Designing a minibinder against a Sphingomonas metallophosphoesterase

A tyrosine in a loop of the target, offering a broad aromatic face for nonpolar side chains, was the landmark of this binding site. The target was a metallophosphoesterase family protein from Sphingomonas, possibly a single domain of it, and the binder was a 63-residue minibinder. Every structure here was computed, and every gain, loss or lack of change was an estimate rather than a measurement.

Target sequence: MTVLFTADTHFGDHRTINIQKRPFDSVAAMDAVLIKRWNAVVGPGDIVWHLGDVARRAADVPALLARLHGTKHLLRGNTDPDATADAPGWASVASYAEIDLAGHRLIMCHYPFRSWNGQHRRALNLHGHSHGRLKPVLRQYDVGVDARGFTPVTLEQIIAA

Starting binder sequence: MRLLEFRRFKLPGERVREANIVLVDDDGRVAVIFRYVDEKGEIQYNAKVMRREKAERLLERLR

Folding the sequences together gives this model.
């Protein structure tokens, strides 16, 4: 069992391709790569924390979750409406979470925090939203696909950088 | 973890735009997540962890 993190997939969202300069010729090409890379690293018994901004169309979310491997936890982003959050296939839905993993305390939200619980005790802030453009801050990590090669990542991969 | 979310209206003179309350653990602690405007006019986010009763009193006072 492996725990992985991702955010800002924006499935089906052609505007995000242009705004974030994602290297895809079409939405269909982007979605195919996102699914392929997710399933290449996530097995059926693995856990994924998705830190928000899932898809343009909430109606697409049930089918997307059925195609993606693993047990999936959502932390809602600013473009995740109730219909996305209520879709079948999420093991949990929240706006904030704290977990312990591999000897680290993780403080998780779609948004990067200016300061966070346990920061001076070396707690890690995992977030999305910034699409790889946020200036680095000690122990704060963008797990979004724009920062992580369009692939979910492990905590080891996050902190090794 | 059970989700408990509140949203409050912005008050005159305050920089806080909205707040959400989320349960943190089984001992009655919550995170109050603030969306606010900093001294440079930029949108920032922060969470303060406190006991649920304190968070509820805080939000009622800000009403």
């Amino acid at each position: 069992m492996t725990v992985l993190f991702t955010a800002d997939t924006h499935f089906g969202d052609h505007r995000t391709i242009n705004i974030q300069k994602r290297p895809f010729d079409s939405v269909a090409a982007m979605d195919a790569v996102l699914i392929k890379r997710w399933n290449a690293v996530v097995g059926p018994g693995d856990i994924v924390w998705h830190l928000g901004d899932v898809a343009r169309r909430a109606a697409d979310v049930p089918a997307l979750l059925a195609r993606l491997h693993g047990t999936k936890h959502l932390l809602r982003g600013n473009t995740d409406p109730d219909a996305t959050a209520d879709a079948p296939g999420w093991a949990s839905v929240a706006s904030y979470a704290e977990i312990d993993l591999a000897g680290h305390r993780l403080i998780m939200c779609h948004y990067p925090f200016r300061s966070w619980n346990g920061q001076h005790r070396r707690a890690l802030n995992l977030h999305g939203h910034s699409h790889g453009r946020l200036k680095p801050v000690l122990r704060q990590y963008d797990v979004g696909v724009d920062a992580r090669g369009f692939t979910p990542v492990t905590l080891e991969q996050i902190i090794a950088a | 973890m059970r989700l408990l979310e509140f949203r409050r209206f912005k008050l005159p003179g305050e920089r806080v735009r909205e707040a959400n309350i989320v349960l943190v653990d089984d001992d009655g602690r919550v995170a109050v997540i603030f969306r606010y405007v900093d001294e440079k006019g930029e949108i920032q986010y922060n969470a303060k962890v406190m006991r649920r009763e304190k968070a509820e009193r805080l939000l009622e006072r800000l009403r």

That tyrosine was Y96, and the binder's V22, V24, A31, I33 and A47 gathered against it. The binder's fourth strand ran alongside a second target loop, from Y111 to N117, where binder Y45 lay against Y111 and F113 and formed a backbone hydrogen bond with R114. Each round mutated the parent sequence, meaning the best design so far, and was judged against it.

Round 1 tested V49A in the fourth strand, where the valine rested against the target's N117. Predicted affinity fell. The variant could not be placed on the target with confidence, so its contacts were unknown. Alanine has two fewer methyl groups than valine and is less suited to strands, so lost packing or a looser strand may have been responsible.

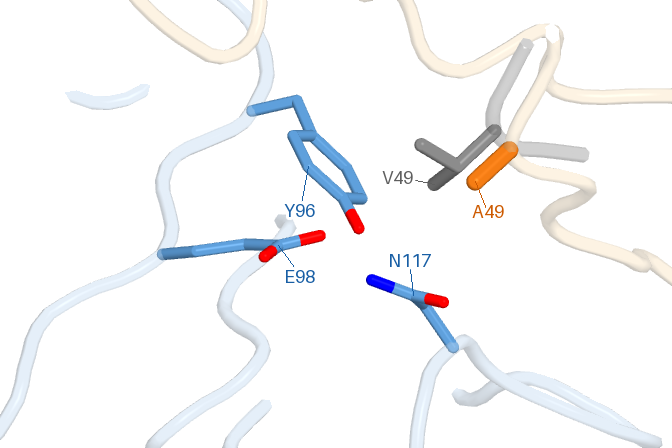
V49A near the target's Y96, E98 and N117, with the old side chain in gray, the new one in orange and target residues in blue. Throughout, dashed lines are the polar contacts of just the one model drawn; the text follows the consensus of the predictions, so the two can differ.

In round 2, E39M replaced a loop glutamate that formed a salt bridge with the target's R114. Predicted binding was essentially unchanged, and the parent sequence stayed. The methionine found no lasting partner, which suggested that this salt bridge contributed little, as is common for charge pairs exposed to water.

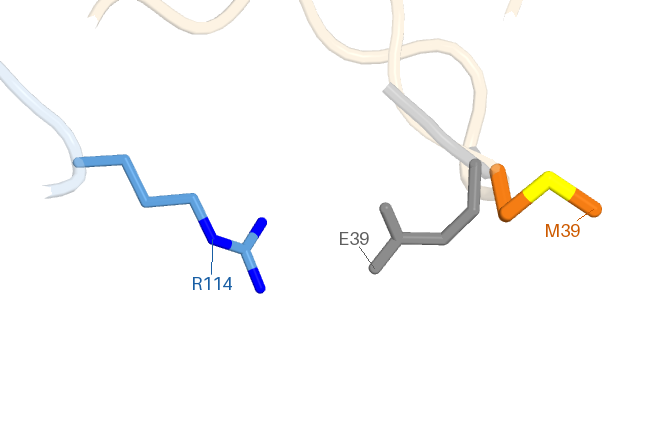
E39M and the target's R114.

Round 3 introduced A47V, at a fourth-strand alanine that touched the target's Y96 and F113. The modelled interaction got stronger, and the variant became the parent sequence. Valine kept both contacts and reached W116, while binder I33 now also met F113. The branched, nonpolar side chain probably filled space among these aromatic rings that alanine had left open.

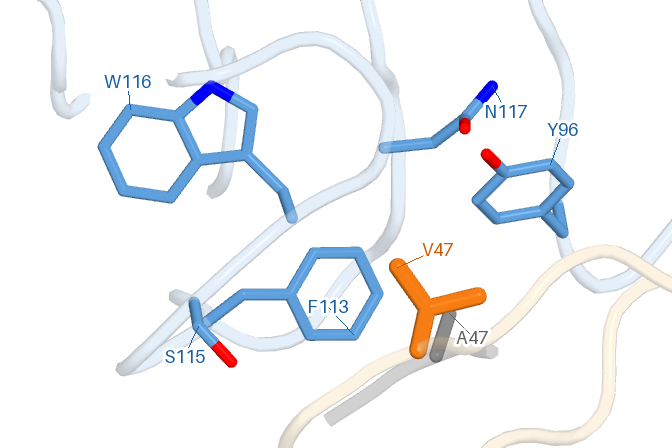
A47V with the target's Y96, F113, S115, W116 and N117.

Round 4 combined D38Y, in the third strand, with E39D in the adjoining loop. Both original residues formed salt bridges with the target's R114. The predicted effect was negative, and no reliable pose emerged. Since position 39 had tolerated methionine, exchanging the charge at 38 for a bulky ring was the likelier cause, although neither mutation was tested alone.

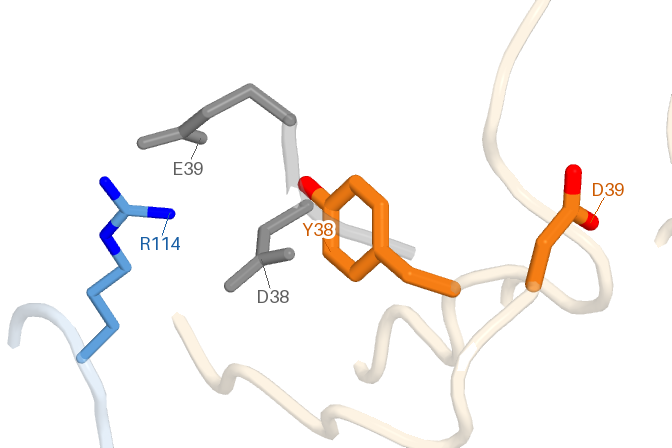
D38Y and E39D beside the target's R114, with the variant laid onto the earlier design's pose.

Round 5 returned to V49A, now with V47 present, again shortening the valine that touched the target's N117. Predicted binding was weaker. The pose was once more uncertain, and the larger residue at 47 evidently did not compensate for the mutation.

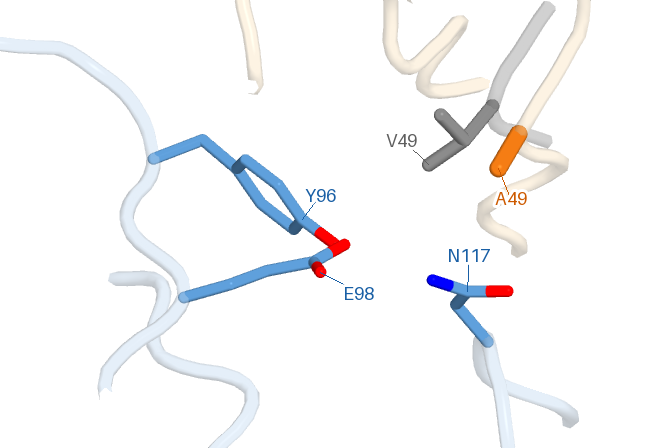
V49A with the target's Y96, E98 and N117.

Round 6 paired V49A with D25L. Binder V49 lay against the target's N117, while D25, in the second strand, had no persistent target contact. Predicted affinity rose, and both mutations were carried forward. L25 grazed the target's E98 and N117, and A49 only brushed N117. Elsewhere, binder L23 settled against Y96, and V47 gained a backbone hydrogen bond with N117.

Comparison with round 5 showed that D25L turned the predicted loss from V49A into a gain. Leucine may have replaced the missing nonpolar bulk while removing a negative charge near the target's E98. Whether it needed alanine at 49 was not tested.

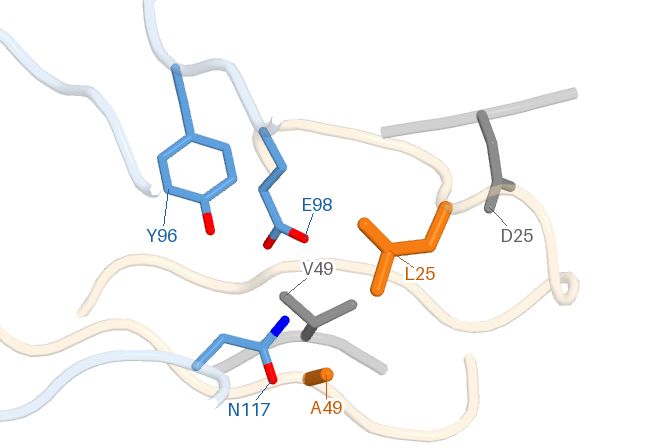
V49A and D25L near the target's Y96, E98 and N117.

Round 7 made V47A and A49V, restoring the starting residues at both positions. Binder V47 had contacted the target's Y96, F113 and W116, with backbone hydrogen bonds to S115 and N117, while A49 had only skimmed N117. Predicted affinity decreased sharply. V49 regained its packing against N117, but A47 kept only Y96 and F113. Binder V22 picked up S95, and binder R29 came near the similarly charged R105 of the target. The loss fitted the value of valine at 47 seen in round 3, though V49 may have contributed too.

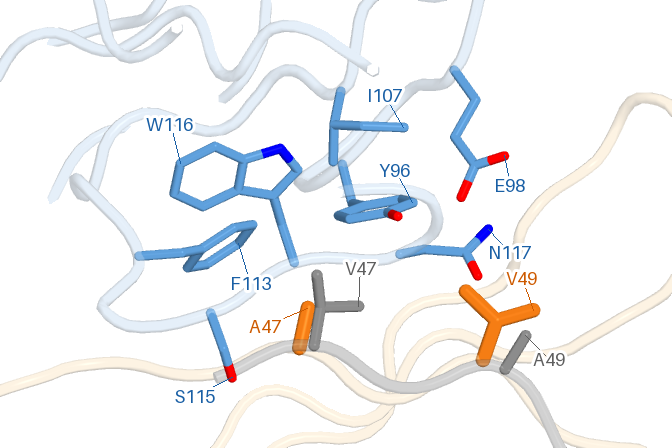
V47A and A49V with the target's Y96, E98, I107, F113, S115, W116 and N117.

In round 8, N46K changed a fourth-strand asparagine that hydrogen-bonded to both the backbone and side chain of the target's S115. The modelled interaction got much weaker, leaving no trustworthy pose. Asparagine's short amide can both donate and accept hydrogen bonds. Lysine only donates, is longer, and would bring positive charge near the target's R114, so it probably could not do the same job.

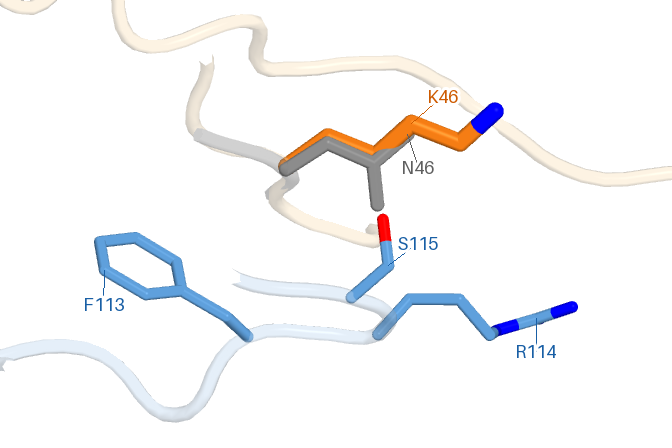
N46K with the target's F113, R114 and S115.

Round 9 applied V22R and A31V to second- and third-strand residues that both lay against the target's Y96. Predicted affinity fell steeply, and the binder's placement became uncertain. Arginine may have put a charge into a nonpolar cluster, or valine may have crowded the ring, but the two effects could not be separated.

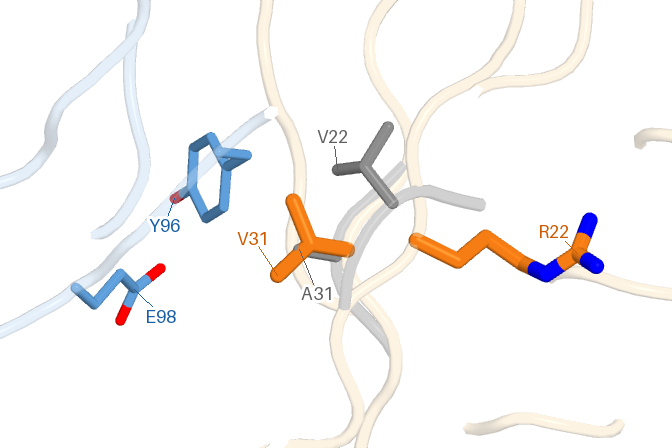
A31V and V22R near the target's Y96 and E98.

Round 10 tested D26P, at a loop aspartate with no regular target contact. The predicted effect was positive, and the proline joined the parent sequence. It had no steady partner either, but new contacts appeared at the binder's N terminus: R2 with the target's V93, L3 with R76, and L4 with Y111. Proline restricts the backbone and may have steadied the loop, although the contacts did not reveal how that would affect the terminus.

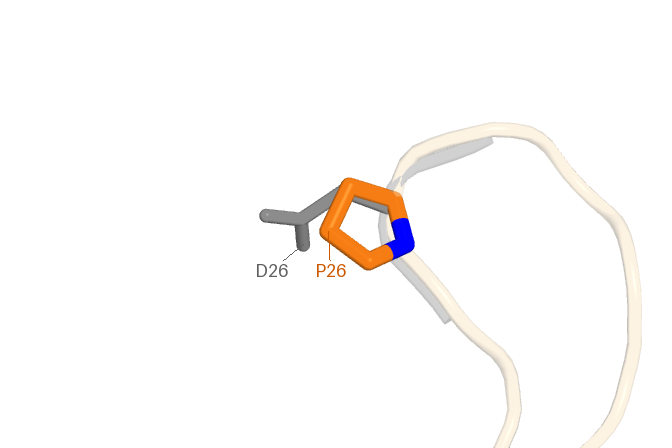
D26P, with no target residue close enough to be drawn.

Round 11 brought together L3A and K54E. Binder L3, in the N-terminal loop, leaned on the target's R76, whereas K54, in the helix, made no sustained contact. Predicted affinity increased, and both mutations were kept. A3 lightly touched R76 and S95, and E54 remained without a partner. A smaller side chain may have let the terminus sit closer, or the charge reversal may have helped indirectly, so neither could be credited alone.

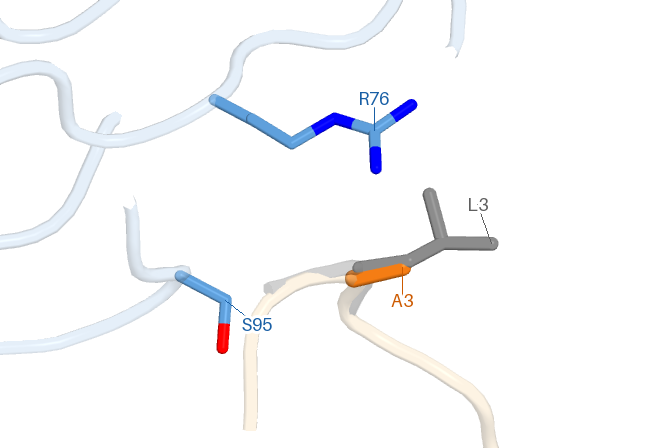
L3A near the target's R76 and S95.

In round 12, K40D reversed the charge of a loop lysine that had no stable contact with the target. The predicted effect was neutral, and the mutation was not retained. Aspartate likewise engaged nothing, as would be expected of a position facing solvent.

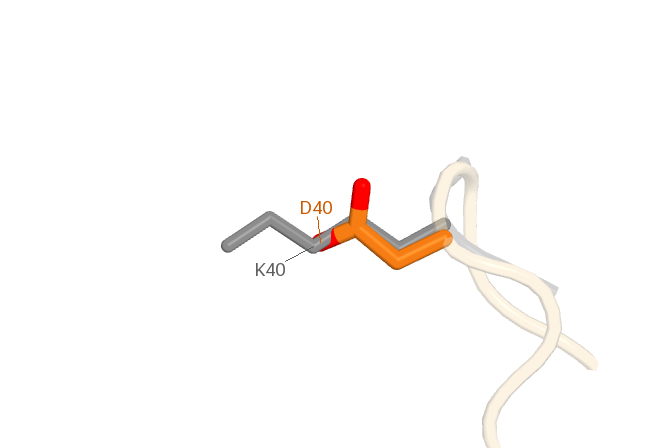
K40D, with no target residue near enough to be shown.

Round 13 made F6E in the N-terminal loop, where the phenylalanine had no consistent target contact. Predicted binding was far weaker. E6 formed a hydrogen bond with the target's S95, but binder M1 lost its backbone hydrogen bonds to S95, and R2 lost its bond to the backbone of A85. Binder R29 also approached the target's R105, another positive charge. The phenylalanine may have held the terminus in position, and the new hydrogen bond apparently did not repay the disruption.

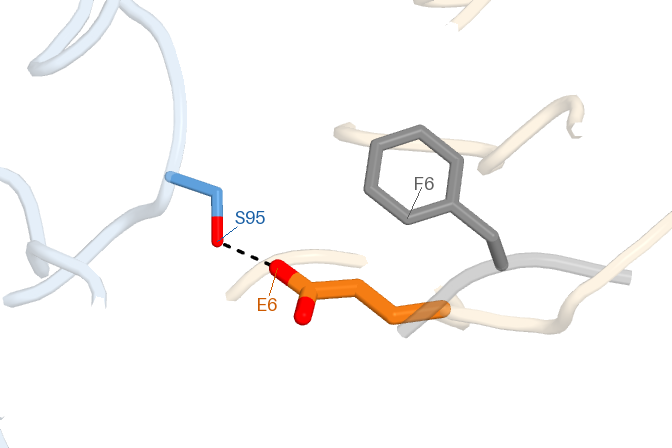
F6E and the target's S95, with the old binder laid onto the new pose.

Round 14 combined I21F and V30A, in the second and third strands, where neither residue steadily touched the target. The predicted effect was strongly negative. The replacements made no lasting contacts either. Binder N46 and A49 gained packing against S115 and N117, respectively, but the same N-terminal hydrogen bonds vanished, and R29 again neared the target's R105. One or both mutations may have disturbed the binder's internal packing.

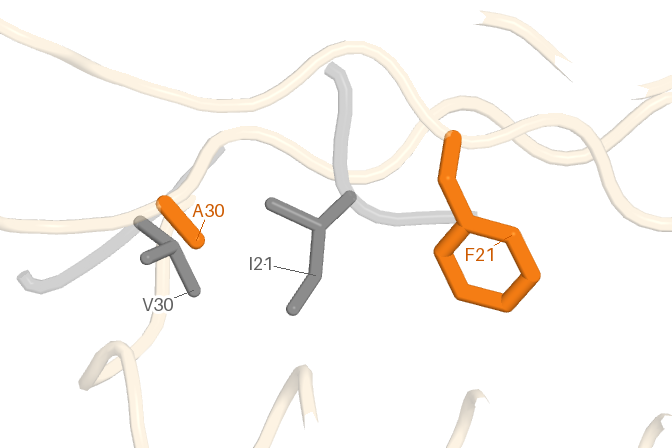
I21F and V30A, with no target residue within drawing range.

Round 15 tested E14V, at a loop glutamate without a steady partner on the target. Predicted affinity dropped by a wide margin. Valine made no regular contact, yet binder M1 and R2 again lost their hydrogen bonds to S95 and A85. The contacts did not explain how the mutation caused this.

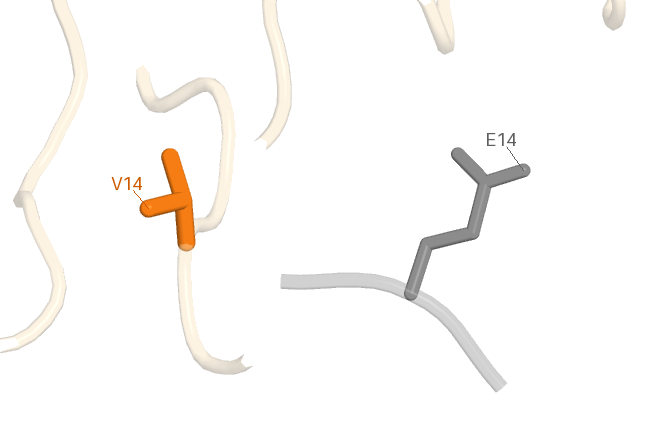
E14V, with the old binder laid onto the new pose and no target residue close enough to be drawn.

Round 16 joined V24P with K40D. Binder V24, in the second strand, no longer held its starting contact with Y96, and K40 had no persistent partner. The modelled interaction got far weaker. Neither new residue engaged the target steadily. The earlier N-terminal hydrogen bonds were lost, despite new contacts of binder R2 and L4 with S95 and packing of N46 against S115. Because K40D alone had been neutral, V24P was the likely cause: proline lacks the backbone NH used in strand pairing.

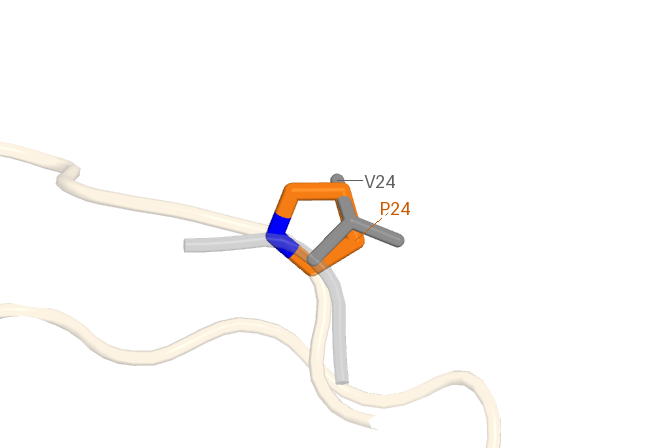
V24P, with no target residue near enough to be shown.

The best design overall came from round 11 and carried L3A, D25L, D26P, A47V, V49A and K54E. Its predicted binding was far stronger than that of the starting design, and its interface was modelled with confidence.

Final binder sequence: MRALEFRRFKLPGERVREANIVLVLPDGRVAVIFRYVDEKGEIQYNVKAMRREEAERLLERLR

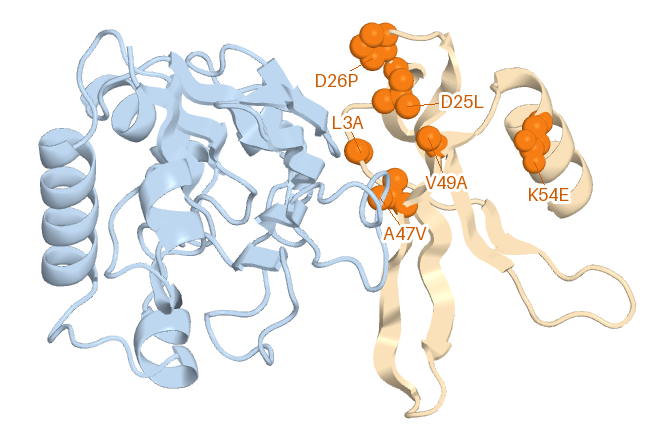
The whole final complex, with the target in pale blue, the binder in pale orange and side chains that differ from the start as orange spheres.

For this target, the predictions favored a nonpolar surface around Y96, supplied by binder V22, L23, A31 and I33, with valine preferred to alanine at 47 to reach across Y96, F113 and W116. They favored a fourth strand pairing with the backbone of the target's R114, S115 and N117, with an aromatic Y45 against Y111 and F113 and a short, polar N46 at S115. The N terminus provided another anchor: M1 bonded to S95, R2 engaged A85, D86 and V93, and L4 met Y111. Proline suited loop position 26, while alanine at 49 was favored only alongside leucine at 25.

The charges at binder positions 39 and 40 appeared individually dispensable, and R29 remained close to the target's similarly charged R121, an untested concern. The predictions argued against lysine at 46, the V22R and A31V pair beside Y96, the D38Y and E39D pair near R114, and proline in the second strand. They also favored leaving F6, E14 and the I21 and V30 pair intact, since residues with no steady target contact could still matter greatly to the modelled interface.